A minibinder for a bacterial copper-zinc superoxide dismutase

The starting design is a 69-residue minibinder that rests against a surface made mostly of loops on a copper-zinc superoxide dismutase from Alphaproteobacteria. Every binding outcome here is computed from predicted structures, and nothing is measured.

Target sequence: MRYLTILPLAMAGMLGACATSGAGGGAEPPAPAATTASVALAGPDGASLGSATLTQLDGGVRVAVEGQGLPPGAHGLHLHMVGLCEGPGFVSAGTHWNPTHMVHGKDAQGGPHWGDLPNLIVGTDGAGRVEATIPGARLTGGDNPLIDADGAALVVHASPDDYRTDPTGNSGGRIACGVVVPN

Starting design: QKRFRVGDMELTIEDLRSEKVKQALIEIFIKDPIEAFKKASMPEDASEEEQSFFNEVVEQAAYEARRRQ

This is the structural model for those sequences.
């Protein structure tokens, strides 16, 4: 009987606002701002090398990346402007996503590209993770959405991004790629 | 012979050392960078060094094309 007395408080907060809780109604306002996207990272041979989740926040886009089966060390990590991962070498993904026409790198004057993420640090077990937020960015909509008609891709590079050398940070070749897929 | 593609151009690794080819790549990226990348590819047997070199040449051409605009 004690567990039944907890339910009344939760119901008063949510069900009393029936104007905002409509399920599947006709001309409703757009859904709240949060939208997500997913990435499946693969190598040139199709091996799974990790994943990422992109989350729309009020003030930007959060990118959370998990690598696996990668060489130990630091790897450049970037969003690229075309949603194609044609192997080998993933040249079809294009250059770094740069809608604001910036210079490469957070340590460069006039940088970074919006697509310039922190290096993915991979341990001796072949795994690594990193999370960053791109201030002012949107997954969809607005002036410069990440996912436009050309799409976007996430690319892991062979070498570290030096955070300062235009146009790529000397990150080397492209060892993993995944298309950004809205959820 | 290994063939690398950018837009409508088909190139060998030796072609990528040519300044004439690099200028032609710049013109392709001036015209339509998105279509050029959508039609870009490497052969399946490209070595890591060949892949890195091709990407470097293509990215430098795309960068230079953007700078000229």
């Amino acid at each position: 009987m004690r567990y039944l007395t907890i339910l009344p408080l939760a119901m008063a907060g949510m069900l009393g606002a029936c104007a905002t809780s409509g399920a599947g109604g006709g001309a409703e306002p757009p859904a709240p701002a949060a939208t997500t996207a997913s990435v499946a990272l693969a190598g040139p041979d199709g091996a799974s090398l990790g994943s990422a989740t992109l989350t729309q926040l009020d003030g930007g886009v959060r990118v959370a990346v998990e690598g696996q089966g990668l060489p130990p060390g630091a790897h450049g990590l970037h969003l690229h402007m075309v949603g194609l991962c044609e192997g080998p070498g993933f040249v079809s993904a294009g250059t770094h996503w740069n809608p604001t026409h910036m210079v490469h790198g957070k340590d460069a004057q006039g940088g970074p590209h919006w697509g310039d993420l922190p290096n993915l640090i991979v341990g001796t077990d072949g795994a690594g993770r990193v999370e960053a937020t791109i201030p002012g960015a949107r997954l969809t909509g607005g002036d410069n959405p990440l996912i436009d008609a050309d799409g976007a891709a996430l690319v892991v590079h062979a070498s570290p991004d030096d955070y300062r050398t235009d146009p790529t940070g000397n990150s080397g070749g492209r060892i993993a790629c995944g298309v950004v897929v809205p959820n | 012979q290994k063939r690398f593609r950018v837009g409508d151009m088909e190139l060998t690794i030796e072609d990528l050392r040519s300044e004439k080819v690099k200028q032609a790549l710049i013109e392709i990226f001036i015209k339509d960078p998105i279509e050029a990348f959508k039609k870009a590819s490497m052969p399946e047997d490209a070595s890591e060094e060949e892949q890195s070199f091709f990407n470097e040449v293509v990215e430098q051409a795309a960068y230079e094309a953007r700078r000229r605009q």

From the binder's third helix, Ile34 lies against target Met81 and Asp150, Phe37 covers target Gly94 and Thr95, and Lys38 meets target Leu84 while forming a salt bridge with Asp150. Binder Ala40 and Met42, in the following loop, gather around target Val91 with Phe54 of the fourth helix. Along that helix, Asn55 and Glu59 meet target Arg174, Gln60 and Tyr63 lean on target Pro167, and Arg66 reaches target His101. Each trial alters the current lead, the best design so far, and is compared with it.

Trial 1. Changing binder arginine 66 to tyrosine leaves predicted binding about the same. The tyrosine keeps a hydrogen bond to target His101 and also rests against it. Either side chain can apparently partner the histidine, and the added contact brings no clear gain. Arginine stays.

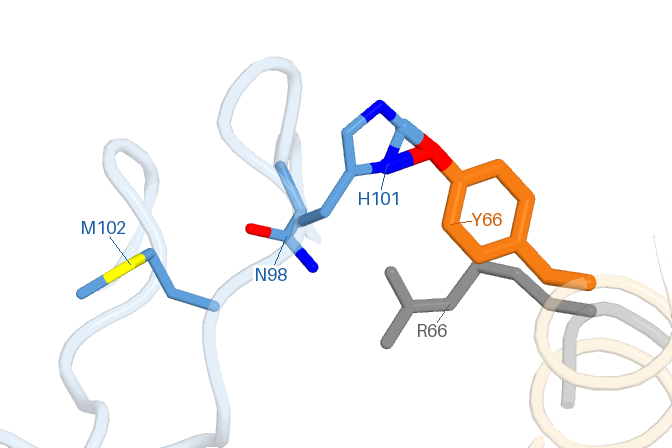
Arginine 66 (gray) to tyrosine (orange), with target Asn98, His101 and Met102 in blue. Each close-up shows one of several predicted models, with close polar atoms joined by dashes; the text goes by what most predictions agree on, which may be fewer bonds.

Trial 2. With alanine 40 to glutamate, in the binder's loop, the design is predicted to bind far worse. Alanine sits against target Val91, whereas the variant cannot be placed reliably on the target. A larger, charged group probably fits poorly beside that nonpolar side chain. The change is dropped.

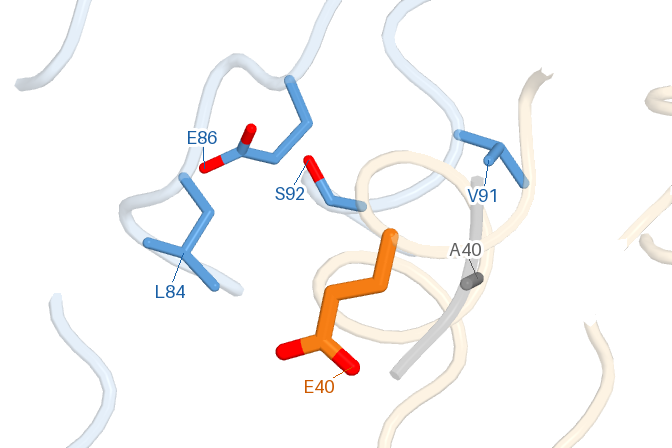
Alanine 40 to glutamate, overlaid on the earlier pose, with target Leu84, Glu86, Val91 and Ser92.

Trial 3. Tyrosine 63 to leucine and arginine 66 to lysine, both in the fourth helix, give a design predicted to bind worse. Leucine cannot make the tyrosine's hydrogen bond to target Asp166 and only grazes Pro167. Lysine loses the hydrogen bond to target His101, merely brushing it and Asn98. Shorter reach may matter at either position, and neither change is kept.

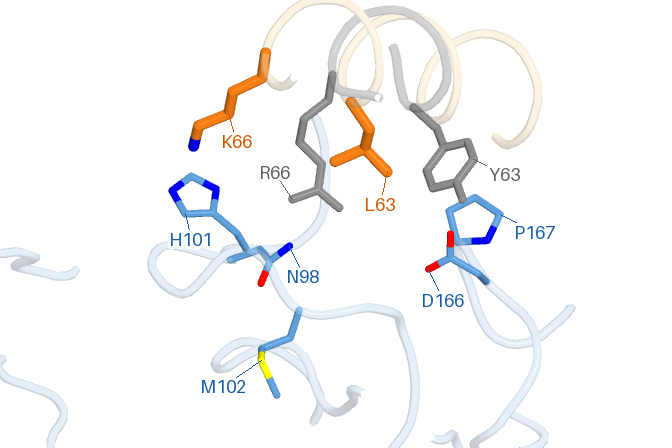
Tyrosine 63 to leucine and arginine 66 to lysine, with target Asn98, His101, Asp166 and Pro167.

Trial 4. After phenylalanine 37 to arginine, in the third helix, the binder is predicted to bind far worse. The ring lies over target Gly94 and Thr95, and no dependable arrangement emerges with arginine. Glycine leaves the backbone open to a flat ring, which a flexible, charged chain probably replaces poorly. Phenylalanine remains.

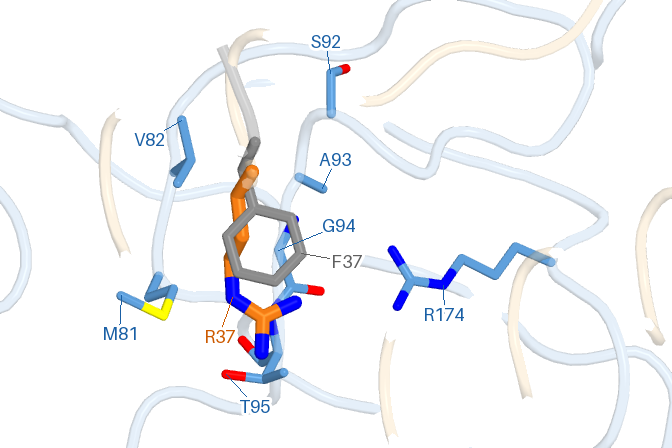
Phenylalanine 37 to arginine, overlaid on the earlier pose, with target Val82, Ser92, Gly94 and Thr95.

Trial 5. The change of phenylalanine 54 to tyrosine yields a variant predicted to bind far worse. This fourth-helix ring presses on target Val91, and adding just a hydroxyl leaves the binder's placement uncertain. One possible cause is burial of that polar group without a hydrogen-bond partner. The current lead stands.

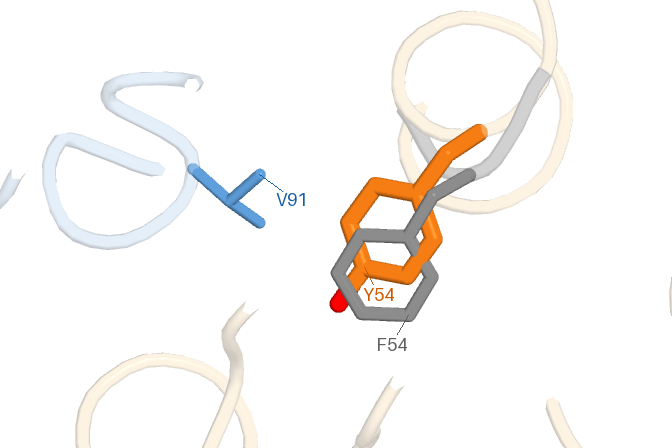
Phenylalanine 54 to tyrosine, beside target Val91.

Trial 6. With alanine 62 to leucine, in the fourth helix, predicted binding is worse. Alanine hardly reaches target Thr95, while leucine settles against it, but binder Tyr63 loses its hydrogen bond to target Asp166. The extra bulk may nudge the helix, gaining one contact at a neighbour's expense. Alanine is retained.

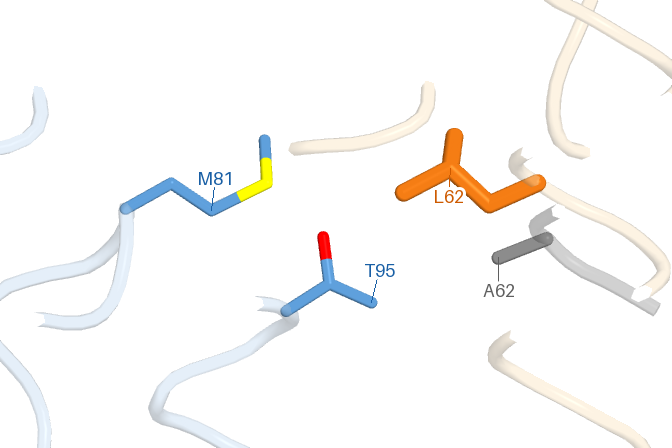
Alanine 62 to leucine, with target Met81 and Thr95.

Trial 7. Changing tyrosine 63 to glutamate gives a design predicted to bind better. Glutamate still lies against target Pro167 but gives up the tyrosine's contact and hydrogen bond with Asp166. Binder Arg67, a helical turn away, now forms a salt bridge with that aspartate. An acid is an unlikely neighbour for another acid, so the benefit is plausibly indirect, through this new pairing. The variant becomes the current lead.

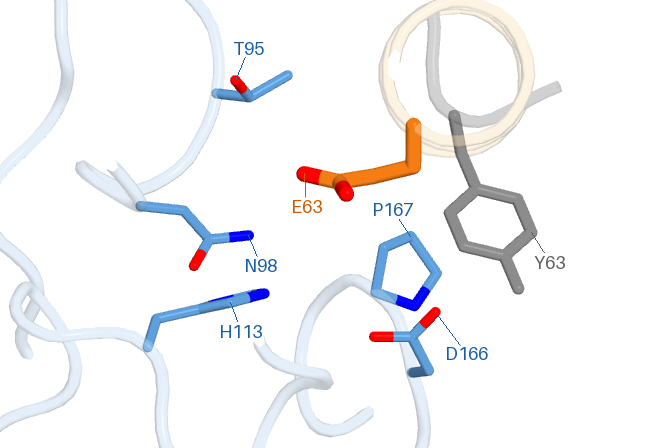
Tyrosine 63 to glutamate, with target Thr95, Asn98, Asp166 and Pro167.

Trial 8. Glutamate 44 to proline comes with glutamine 51 to proline, and the result is predicted to bind worse. In the loop, position 44 loses its faint contact with target Gly87 and Pro88. In the fourth helix, position 51 skims target Pro88 and Gly89 as before. These contacts explain little, though proline's restricted backbone could disturb either site. Both changes are discarded.

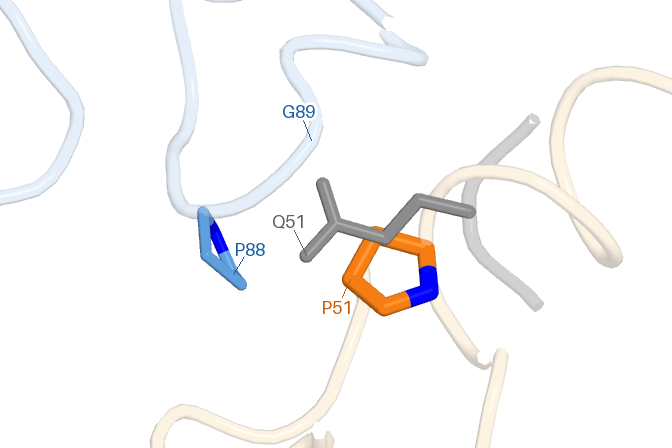
Glutamine 51 to proline, with target Pro88 and Gly89.

Trial 9. A variant combining serine 41 to tyrosine and glutamate 56 to lysine is predicted to bind far worse. The loop serine only brushes target Val91, and the fourth-helix glutamate has no consistent partner on the target. The variant has no trustworthy placement, so contacts cannot show whether added bulk, reversed charge or both are responsible. Neither change carries forward.

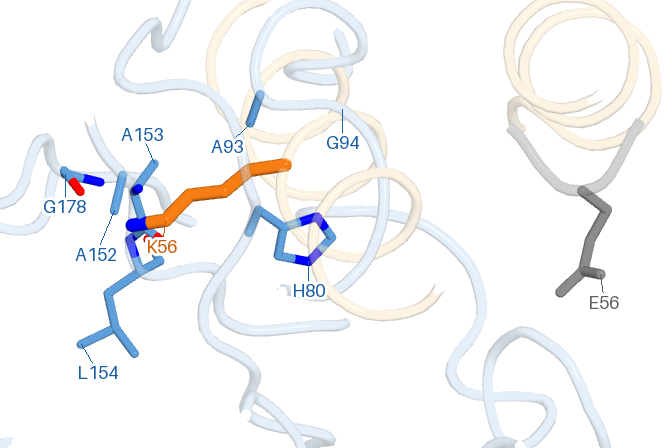
Glutamate 56 to lysine, overlaid on the earlier pose, with target His80, Ala93 and Gly94.

Trial 10. Arginine 66 to tyrosine, now in a binder carrying Glu63, makes little difference to predicted binding. Arginine rests on target His101, while tyrosine instead lies against target Thr95 and hydrogen-bonds to it. The exchange of partners appears roughly even, and the current lead keeps arginine.

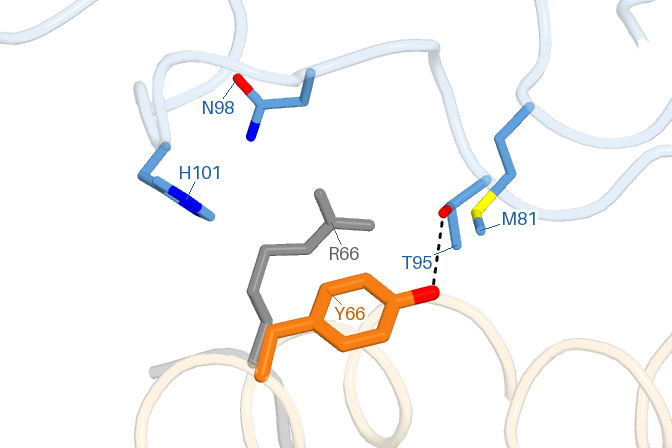
Arginine 66 to tyrosine, with target Met81, Thr95, Asn98 and His101.

Trial 11. With isoleucine 34 to valine and methionine 42 to alanine, the design is predicted to bind far worse. Valine retains contact with target Asp150 but loses Met81. Where methionine lies firmly against target Gly89 and Val91, alanine just grazes Pro88 and Val91. Binder Glu63 also slips off target Pro167. Lost nonpolar contact is a likely cause, but this trial cannot apportion it between the changes. The pair is rejected.

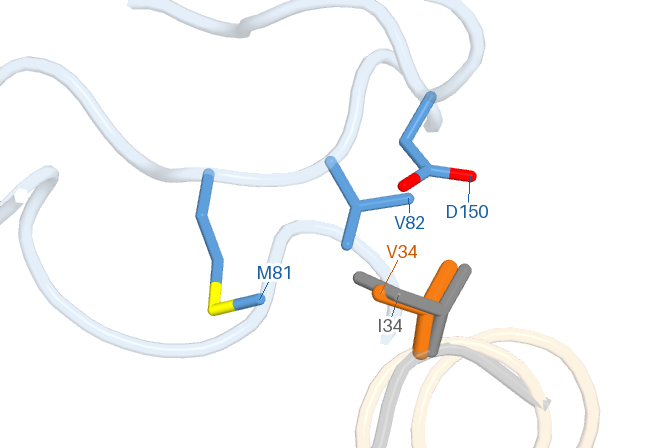
Isoleucine 34 to valine, with target Met81, Val82 and Asp150.

Trial 12. Changing glutamine 60 to isoleucine, in the fourth helix, produces a binder predicted to bind better. Both side chains contact target Pro167, but a branched hydrocarbon probably suits the nonpolar proline ring better than an amide does. Binder Arg66 also regains a hydrogen bond to target His101. Ile60 joins Glu63 in the current lead.

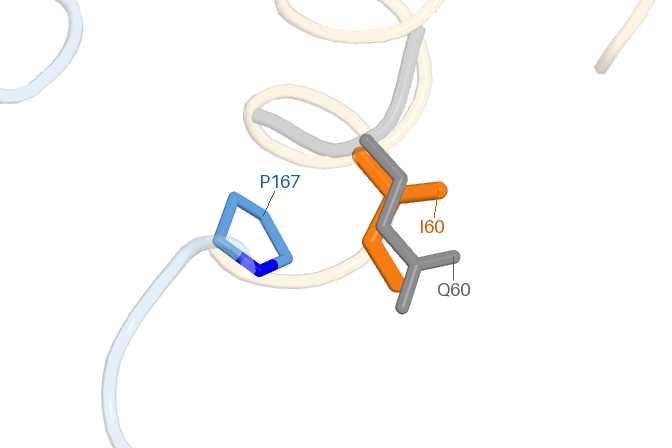
Glutamine 60 to isoleucine, beside target Pro167.

Trial 13. On this new background, arginine 66 to tyrosine is predicted to bind about as well as the current lead. Contact and hydrogen bonding shift from target His101 to Thr95, and binder Glu63 no longer sits close to the like-charged target Asp166. Even that apparent relief brings no net advantage, so arginine stays.

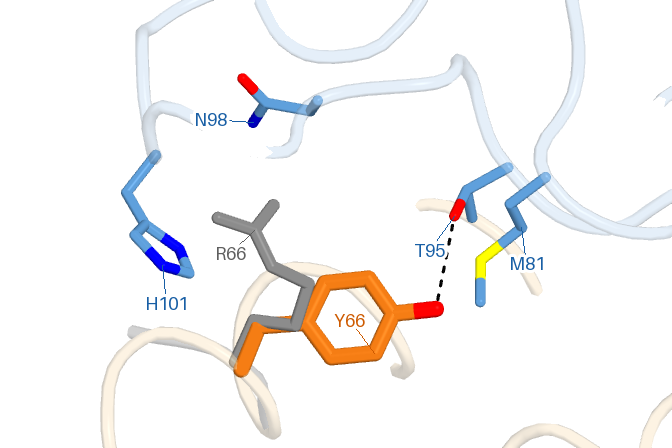
Arginine 66 to tyrosine, shown among target Met81, Thr95, Asn98 and His101.

Trial 14. When asparagine 55 to tryptophan accompanies arginine 66 to tyrosine, predicted binding is far worse. In the current lead, Asn55 hydrogen-bonds to the backbone of target Gly89 and leans on Arg174, while binder Arg66 engages target His101. The variant finds no convincing placement. Since Tyr66 alone is neutral here, suspicion falls on the tryptophan, probably too bulky for the small amide's site. Neither change is adopted.

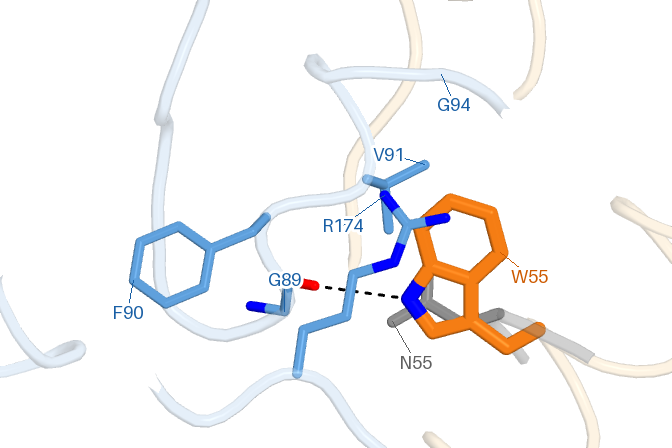
Asparagine 55 to tryptophan, with target Gly89, Val91 and Arg174.

Trial 15. Reverting glutamate 63 to tyrosine gives a design predicted to bind far worse. Tyrosine keeps contact with target Pro167 and removes the negative charge near Asp166, but binder Arg67 loses its salt bridge to that aspartate. This mirrors trial 7 and suggests that the bridge outweighs the repulsion between the acids. Glutamate is kept.

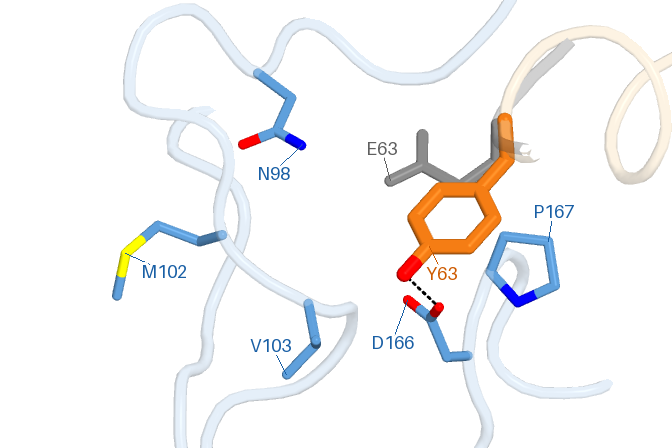
Glutamate 63 to tyrosine, with target Asn98, Met102, Asp166 and Pro167.

Trial 16. With phenylalanine 37 to glutamine, the binder is predicted to bind far worse. In the current lead the ring spans target Val82, Ser92, Gly94 and Thr95, while the variant's position on the target is unresolved. Neutral glutamine fares as arginine did, which points to loss of the broad nonpolar ring more than to charge. Phenylalanine stays.

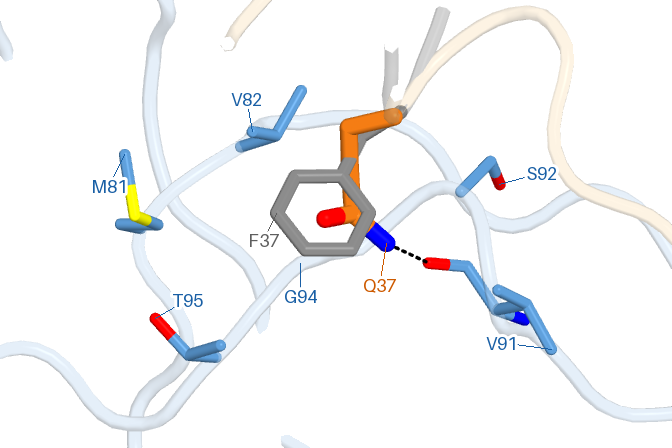
Phenylalanine 37 to glutamine, with target Val82, Ser92, Gly94 and Thr95.

Trial 17. Isoleucine 60 to threonine leaves the design predicted to bind worse. The smaller, more polar side chain scarcely reaches target Pro167. Binder Glu56 gains a hydrogen bond to target Thr168, but binder Phe37 parts from target Val82, and binder Asn55 and Arg66 lose their hydrogen bonds to target Gly89 and His101, respectively. Firm contact with the proline may help seat the whole helix. Isoleucine remains.

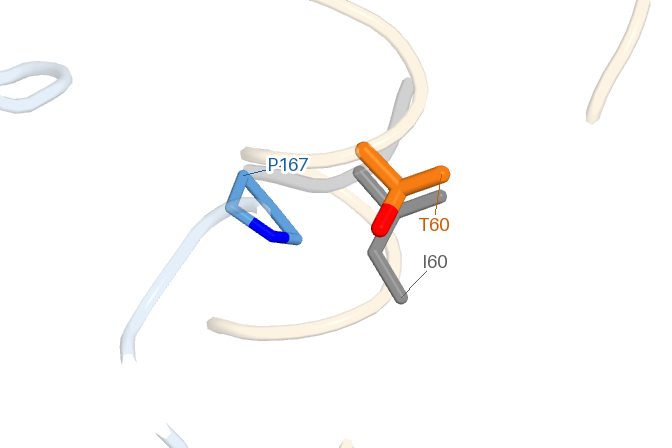
Isoleucine 60 to threonine, beside target Pro167.

Trial 18. Together, isoleucine 34 to valine and serine 52 to alanine give a design predicted to bind better. Valine rests on target Asp150 as isoleucine does. In the fourth helix, serine lightly touches target Gly172 and Gly173, and alanine only the latter. Binder Phe37 loses contact with target Val82. These contacts do not explain the gain; alanine's preference for helices may contribute, but neither change is tested alone. Both enter the current lead.

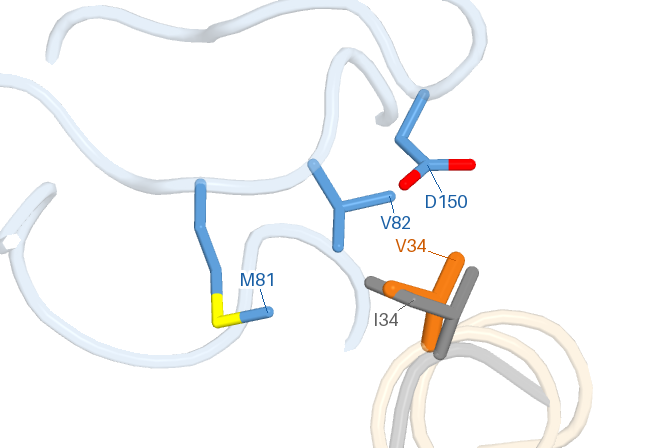
Isoleucine 34 to valine, shown among target Met81, Val82 and Asp150.

The design from trial 18 is the best overall. It carries isoleucine 34 to valine, serine 52 to alanine, glutamine 60 to isoleucine and tyrosine 63 to glutamate. Its interface is modelled with confidence, and it is predicted to bind far better than the starting design.

Final design: QKRFRVGDMELTIEDLRSEKVKQALIEIFIKDPVEAFKKASMPEDASEEEQAFFNEVVEIAAEEARRRQ

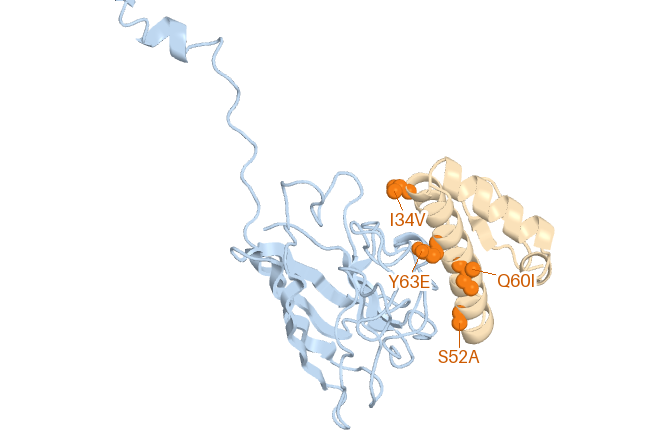
The whole final complex, with the target in pale blue, the binder in pale orange and side chains that differ from the start as orange spheres.

Against this target, the predictions favor nonpolar contact at three places. Target Ser92, Gly94 and Thr95 take a phenylalanine ring from binder position 37. Target Val91 is surrounded by the binder's small Ala40, long Met42 and aromatic Phe54. Target Pro167 suits isoleucine at binder position 60 better than glutamine or threonine. The case for Met42 is indirect: valine at 34 appears in the best design, making the shortened methionine the likelier cause of the loss in trial 11.

Around these patches, the favored design supplies polar partners: binder Asn55 for the backbone of target Gly89, binder Glu59 for target Arg174, and binder Arg67 for target Asp166. Glu59 and Arg67 are never varied, but the Arg67 bridge appears with glutamate at 63 and disappears when tyrosine returns. Position 66 accepts arginine or tyrosine about equally, and valine at 34 with alanine at 52 is favored as a pair.

The predictions argue against polar or charged replacements at binder positions 37, 40 and 54, and against extra bulk at 62 and probably 55. They also disfavor the pairings of Leu63 with Lys66, Pro44 with Pro51, and Tyr41 with Lys56. What they favor overall is close nonpolar cover of the target's exposed patches, in a shape that leaves the neighbouring hydrogen bonds and salt bridges within reach.